The target was a DUF2591 domain-containing protein from Burkholderiales.

Target sequence: MKISELTGGELDYWVALADLEQGYMHGHMTMRAKRNIAGELMVHFGSDDLGWDFWHPSSSWAQGGAIIERERIILKPFEDGMWGAAYEFDADARGGMFYIHRSQEATTPLIAAMRAYVASKFGDEVQDAAA

Starting minibinder: MREKARKLVDEFLPELSEEMKELLVAYLAAGKLEDWFLDILYIVQMADIPPEEKEKAKKALKATYRTAKKIEKALQ

Folding the sequences together gives this model.
Amino acid sequence: MKISELTGGELDYWVALADLEQGYMHGHMTMRAKRNIAGELMVHFGSDDLGWDFWHPSSSWAQGGAIIERERIILKPFEDGMWGAAYEFDADARGGMFYIHRSQEATTPLIAAMRAYVASKFGDEVQDAAA
Amino acid sequence: MREKARKLVDEFLPELSEEMKELLVAYLAAGKLEDWFLDILYIVQMADIPPEEKEKAKKALKATYRTAKKIEKALQ
């Protein structure tokens, strides 16, 4: 599956995997992913002893904003209403125009930023999430 | 197993509705208490209620879950 196609819980799942691979332990909580009755994947952090909380950084500024700040992800609004996100901007501006090199794009800044984070750790493609 | 589970739920979680008791007992008997928690959490998340009421419901869910974990251990 291409990173550029990830959204919702599938995107959140890969964001969680990126965090765990980097050693962000989420307060020593474990990750649980489960599809709801509508078939949408939902990601949670918590513990068997205390219970779980829904974790959705691609649609929560509190959760996704923390990742943007920590990773220092660059965000850029485009005139067509799309959002770009990248770890670097391309200083080689064509005609004096700034643009974000190797960016991810999405309809919201959170989706774009989370795609950029996942791509930075796993490249352009990932395996489908296990159900 | 369902009879023992129901007895413990009646004793330690008397405040639950009959419908919720029946549901929780079914999940406990199947060894799927974690799935019960996540399924109810989804319902709370999607409910058309104020955010502060959602947080109260999540806290109550976690308290119920902790009691249900003790019931689960007692059934083993």

All structures and binding effects described here were computed, not measured.

The first variant changed the binder's F to L at position 37, L to P at 38 and D to E at 39. On the target, F37 had touched G51 and W52, L38 had touched K34, H44 and W52, and D39 had formed a salt bridge with K34. This variant was predicted to be a far worse binder than the parent sequence, meaning the best design so far. It had no reliable placement on the target, perhaps because proline disrupted the binder's third helix.

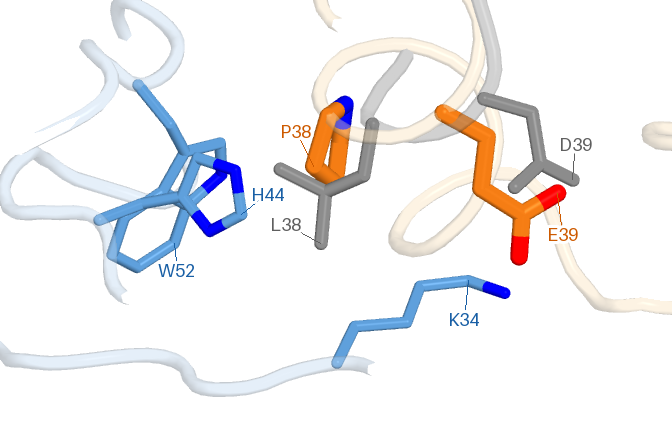
L to P at 38 and D to E at 39 are overlaid on the parent pose near target K34, H44 and W52, with old side chains gray, new ones orange and target residues blue. Each close-up shows one of several predicted models, with close polar atoms joined by dashes; the text follows the consensus of the predictions, so the two can differ.

Next came L to I at position 38, Y to R at 65 and R to I at 66. In the fourth helix, Y65 had lain against target D48, L50 and G51, hydrogen bonding to the D48 backbone, while R66 grazed D49 and L50. Taken as a whole, this variant was expected to bind far less tightly. No clear pose emerged, leaving the three effects unresolved.

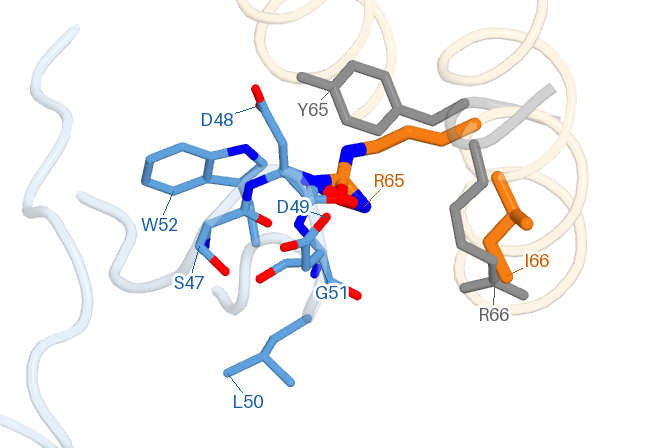
Y to R at 65 and R to I at 66 appear beside target S47 through W52.

Another variant combined E to R at position 34, D to A at 35 and Y to L at 42. On the target, E34 had touched R32 and W52, D35 had touched K34, and Y42 had met N36 and M42. Introduced into this binder, these mutations were a large predicted setback. The pose was uncertain, but removing acids beside two basic target residues plausibly hurt.

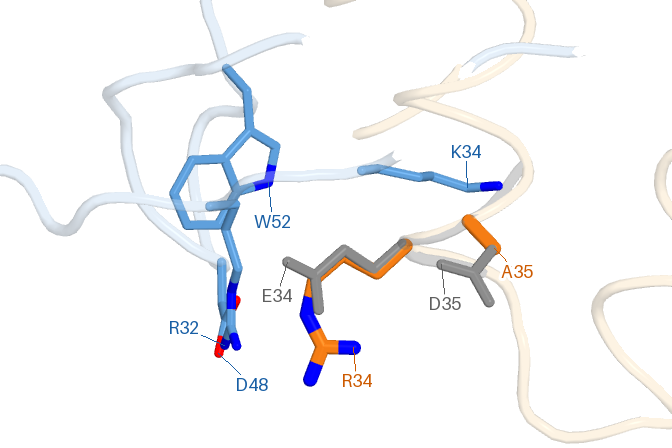
E to R at 34 and D to A at 35 are overlaid near target R32 and K34.

Then came E to I at position 34, D to N at 35 and K to G at 62, replacing the same acids and a lysine paired with target D53. The predicted summary: a large setback. No dependable complex formed, possibly reflecting lost charge attraction or glycine loosening the fourth helix.

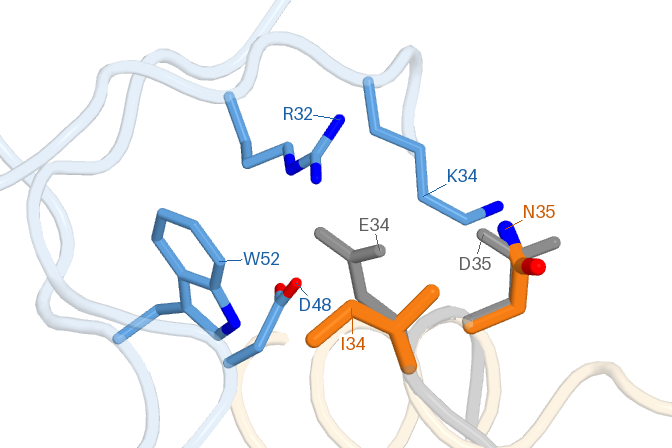
E to I at 34 and D to N at 35 are overlaid near target R32 and K34.

D to E at position 35 and F to R at 37 altered the aspartate by target K34 and the ring on target G51 and W52. The variant was a far worse binder in the prediction. Its placement was unclear, though arginine may have been unwelcome near the target's basic residues.

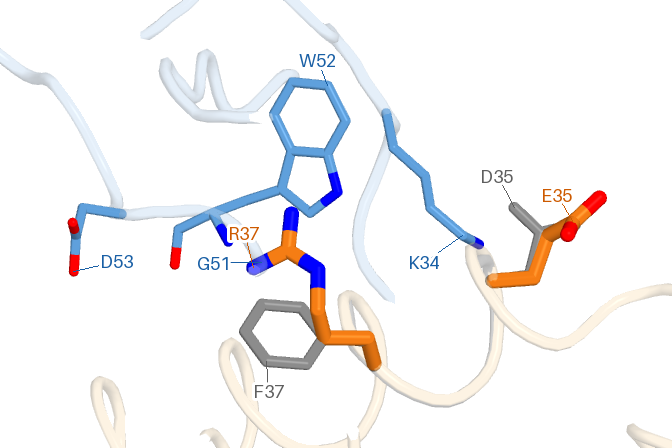
F to R at 37 and D to E at 35 are overlaid near target K34, G51 and W52.

Y to H at position 42 came with Q to I at 45. The tyrosine had covered target N36 and M42, and the glutamine had rested on target F54. Taken together, these mutations were expected to weaken binding greatly. No pose was trustworthy, but the smaller, more polar histidine may have covered that patch poorly.

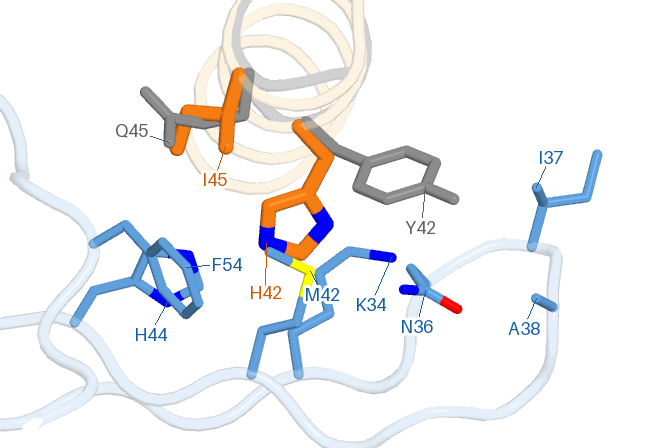
Y to H at 42 and Q to I at 45 are overlaid near target N36, M42 and F54.

Q to E at position 45 came with M to Q at 46, changing the neighbor of target F54 and a methionine without steady target contact. In this binder, the pair was a predicted improvement, and it entered the parent sequence. E45 still touched target F54 and Q46 found no lasting partner, so the contacts did not explain the gain.

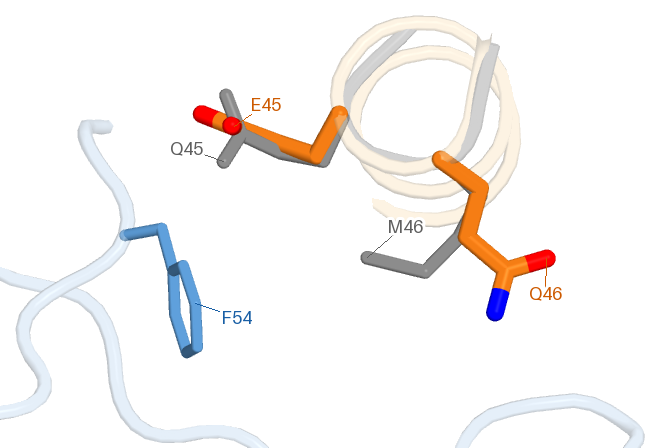
Q to E at 45 and M to Q at 46 appear with target F54.

L to A at position 33 and V to I at 44 changed third-helix residues that had no regular target partner. The computed verdict: a large setback. Binder E34 gained a salt bridge to target R32, and Y65 traded its bond to the target D48 backbone for hydrogen bonds to D48 and W52. However, L41 and E45 left target D53 and F54. Altered packing within the binder may have lifted that end of the helix.

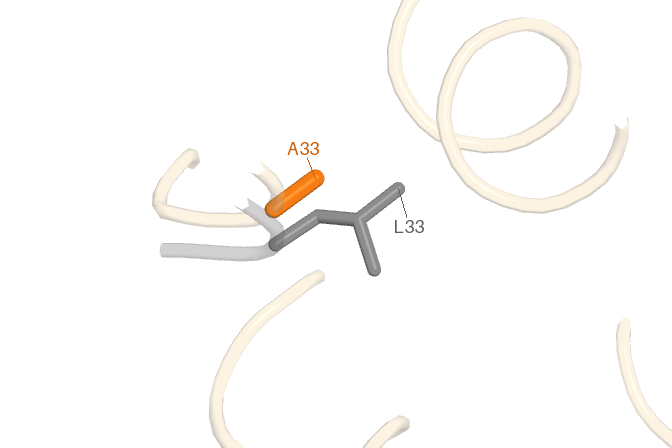
L to A at 33 appears with no target residue close enough to draw.

Next were L to V at position 38, E to K at 53 and T to V at 64. Only L38 had consistently touched the target, at R32, K34, H44 and W52. This variant was modelled as a far worse binder than the parent sequence. With no reliable pose, the interface mutation could not be separated from the two in the fourth helix.

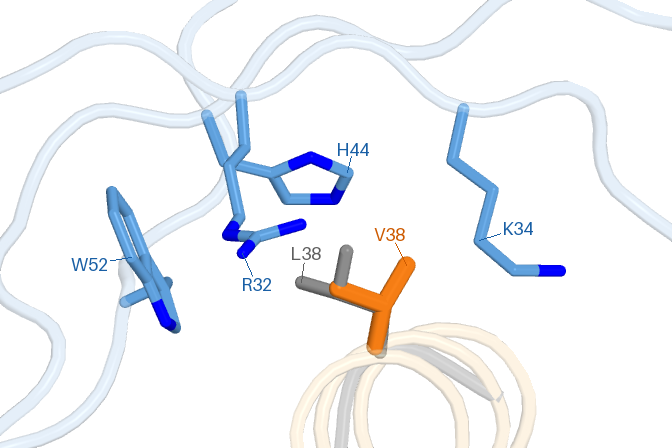
L to V at 38 is overlaid near target R32, K34, H44 and W52.

L to I at position 23 and A to E at 60 lay in the second and fourth helices, neither in steady contact with the target. This variant was expected to bind far less tightly. It found no settled pose, and contacts offered no explanation, although the binder's own fold may have suffered.

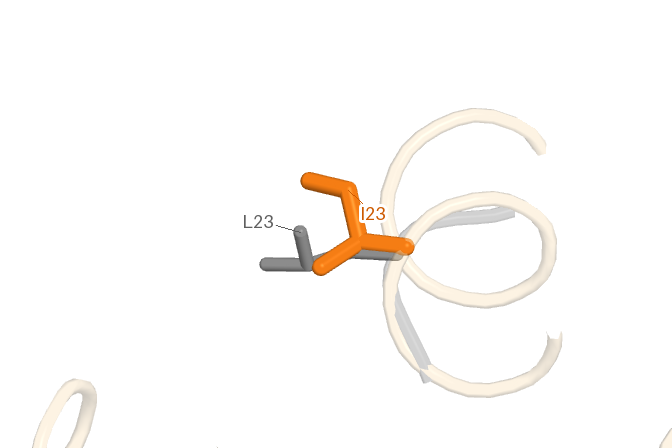
L to I at 23 is overlaid on the parent pose, with no target residue nearby.

L to V at position 38 returned with I to M at 40 and A to E at 60. Again, only the leucine had maintained target contacts, around H44 and W52. Introduced together, the mutations were a large predicted setback. The pose was unresolved, and two of them had appeared in earlier setbacks, so either could have contributed.

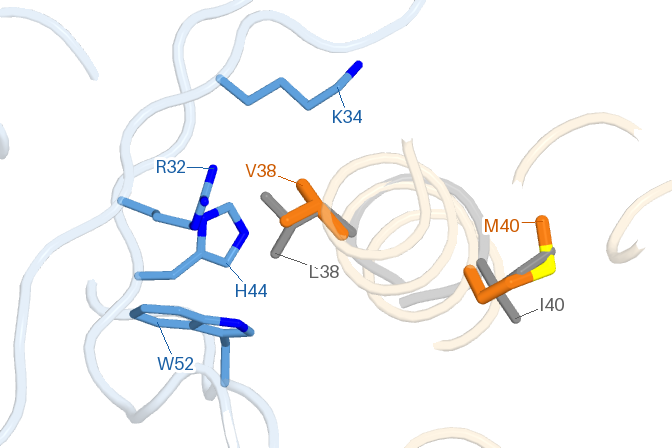
L to V at 38 and I to M at 40 are overlaid near target R32, K34, H44 and W52.

Then came F to L at position 37, L to G at 38 and K to R at 62, replacing two neighbors of target W52 and the partner of target D53. The prediction in brief: a large setback. No convincing complex emerged, perhaps because glycine offered no side chain and made the helix more flexible.

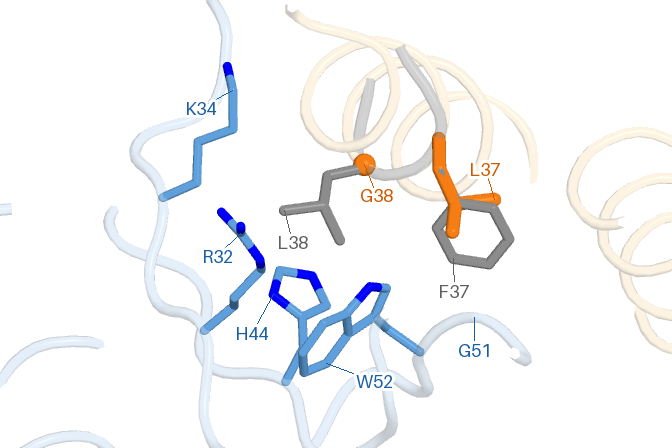
L to G at 38 and F to L at 37 are overlaid near target H44, G51 and W52.

L to V at position 38 was also paired with A to L at 57. The old leucine had reached target H44 and W52, while the alanine had no stable target contact. This variant was predicted to be a worse binder than the parent sequence. The pose shifted, leaving V38 against target K34 and N36. Binder E34 and D35 gained salt bridges to target R32 and K34, but D39 lost its own and F37 left target G51. The new pairings apparently did not repay the losses.

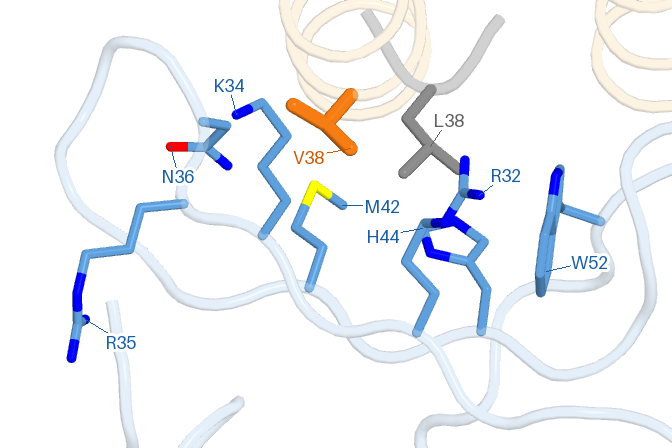
L to V at 38 appears among target K34, N36, H44 and W52.

F to V at position 37 and Y to S at 42 replaced the rings lying on target G51 and W52 and on target N36 and M42. Taken as a pair, they were expected to loosen binding greatly. There was no dependable pose, and the smaller side chains probably buried less surface.

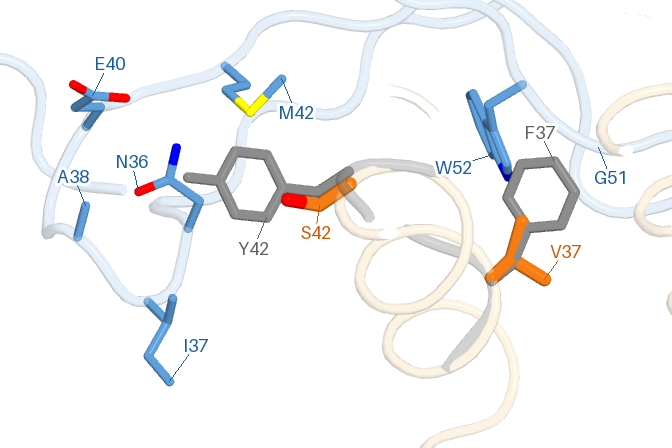
Y to S at 42 and F to V at 37 are overlaid near target N36, M42, G51 and W52.

L to V at position 38 next accompanied Y to Q at 65, changing the leucine on the target's strands and the tyrosine on its D48 loop. In this binder, that was a large computed setback. V38 touched target K34, N36 and M42, and Q65 touched only W52. The salt bridge to target K34 again passed from D39 to D35. Losing the tyrosine's hold on the loop may have added to the cost.

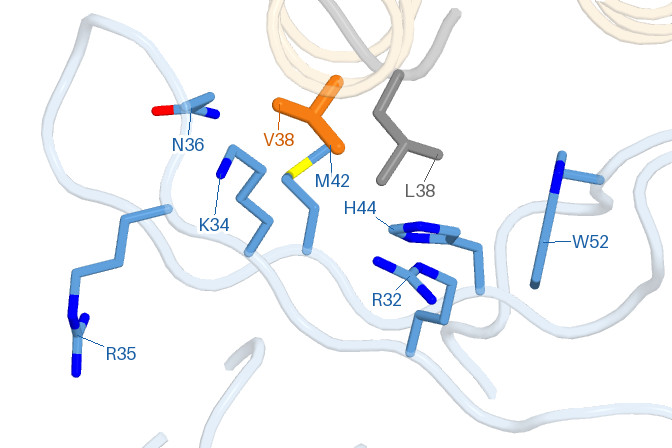
L to V at 38 appears among target K34, N36, M42 and W52.

Another variant carried D to L at position 39, L to F at 41 and E to M at 45, where the old residues had met target K34, D53 and F54, respectively. The modelled summary: a large setback. Its placement was uncertain, though giving up a salt bridge while adding hydrophobic bulk may have suited this charged surface poorly.

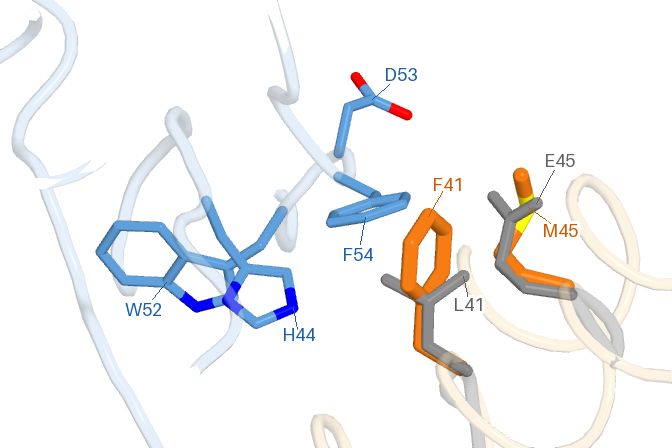
L to F at 41 and E to M at 45 are overlaid near target D53 and F54.

Then came F to D at position 37, L to T at 38 and L to M at 41. On the target, F37 had touched G51 and W52, L38 had touched R32, K34, H44 and W52, and L41 had touched D53. This variant was predicted to be a far better binder, and it became the parent sequence.

D37 now formed a salt bridge with target R32. T38 hydrogen bonded to the same arginine while resting against target K34, N36 and M42, and M41 lay on target M42 and F54. Binder D35 took over the salt bridge to target K34 as D39 bonded to the target I37 backbone, while Y65 lost target L50 and its bond to the D48 backbone. Threonine, though shaped like valine, offered a hydroxyl, and flexible methionine found nonpolar neighbors where leucine had faced an acid. These matches and the new charge pair plausibly explained the gain, but no mutation was tested alone.

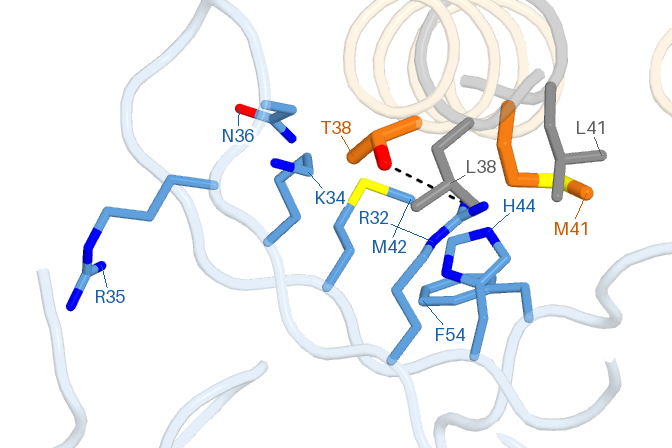
L to T at 38 and L to M at 41 appear among target R32, K34, N36, M42 and F54.

D to F at position 39 came with K to Y at 62. The aspartate had bonded to the target I37 backbone, and the lysine had touched target G51 and paired with D53. Taken together, they were expected to bind far less tightly than the new parent sequence. No clear pose remained, probably because the rings could not reproduce those polar links.

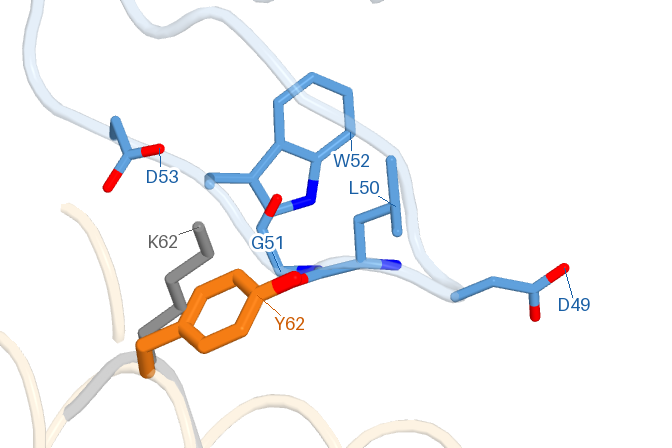
K to Y at 62 is overlaid near target G51, W52 and D53.

T to Q at position 38 and M to F at 41 replaced the hydroxyl bonded to target R32 and the side chain on target M42 and F54. Introduced into this binder, they were a large predicted setback. The pose was unreliable, and a longer amide and a rigid ring may have crowded the interface.

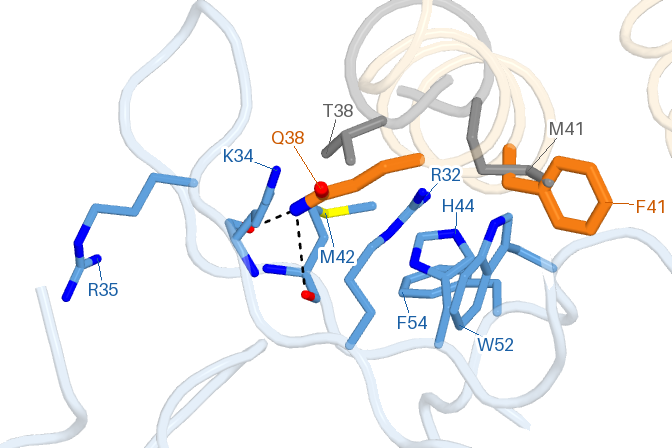
T to Q at 38 and M to F at 41 appear near target R32, M42 and F54.

The best design therefore carried F to D at position 37, L to T at 38, L to M at 41, Q to E at 45 and M to Q at 46. It was predicted to bind far better than the starting design, with a confidently modelled interface.

Final sequence: MREKARKLVDEFLPELSEEMKELLVAYLAAGKLEDWDTDIMYIVEQADIPPEEKEKAKKALKATYRTAKKIEKALQ

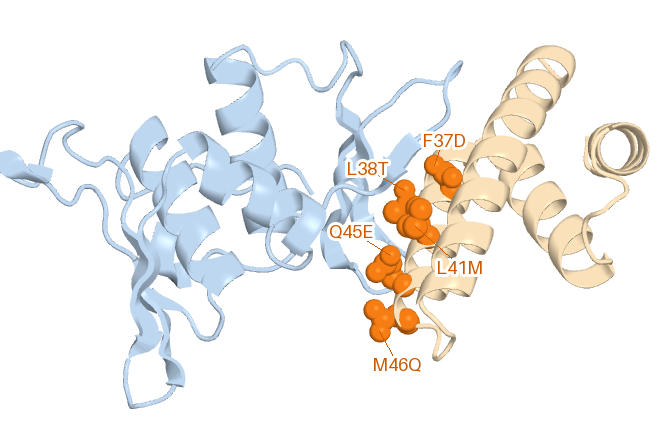
The whole final complex shows the target in pale blue, the binder in pale orange and the mutated side chains as orange spheres.

So what did this target want? Along the binder's third helix, the predictions favored acids at 35 and 37 for target K34 and R32, a small hydroxyl-bearing residue at 38 for R32, and a hydrogen bond acceptor at 39 for the target I37 backbone. Beside these, they favored a flexible nonpolar side chain at 41 against target M42 and F54, tyrosine at 42 across target N36 to A38 and M42, and glutamate at 45 by F54. On the fourth helix, the favored design kept K62 and K69 opposite target D53 and D48, Y65 on target D48 and W52, and R66 bonded to the target D49 backbone.

These preferences came from combinations of mutations, as did the warnings. The predictions went against variants with proline or glycine in the contacting helices, valine at 38, phenylalanine at 41, or replacements for Y42, K62 or Y65, and even mutations without direct target contact could carry a large predicted cost.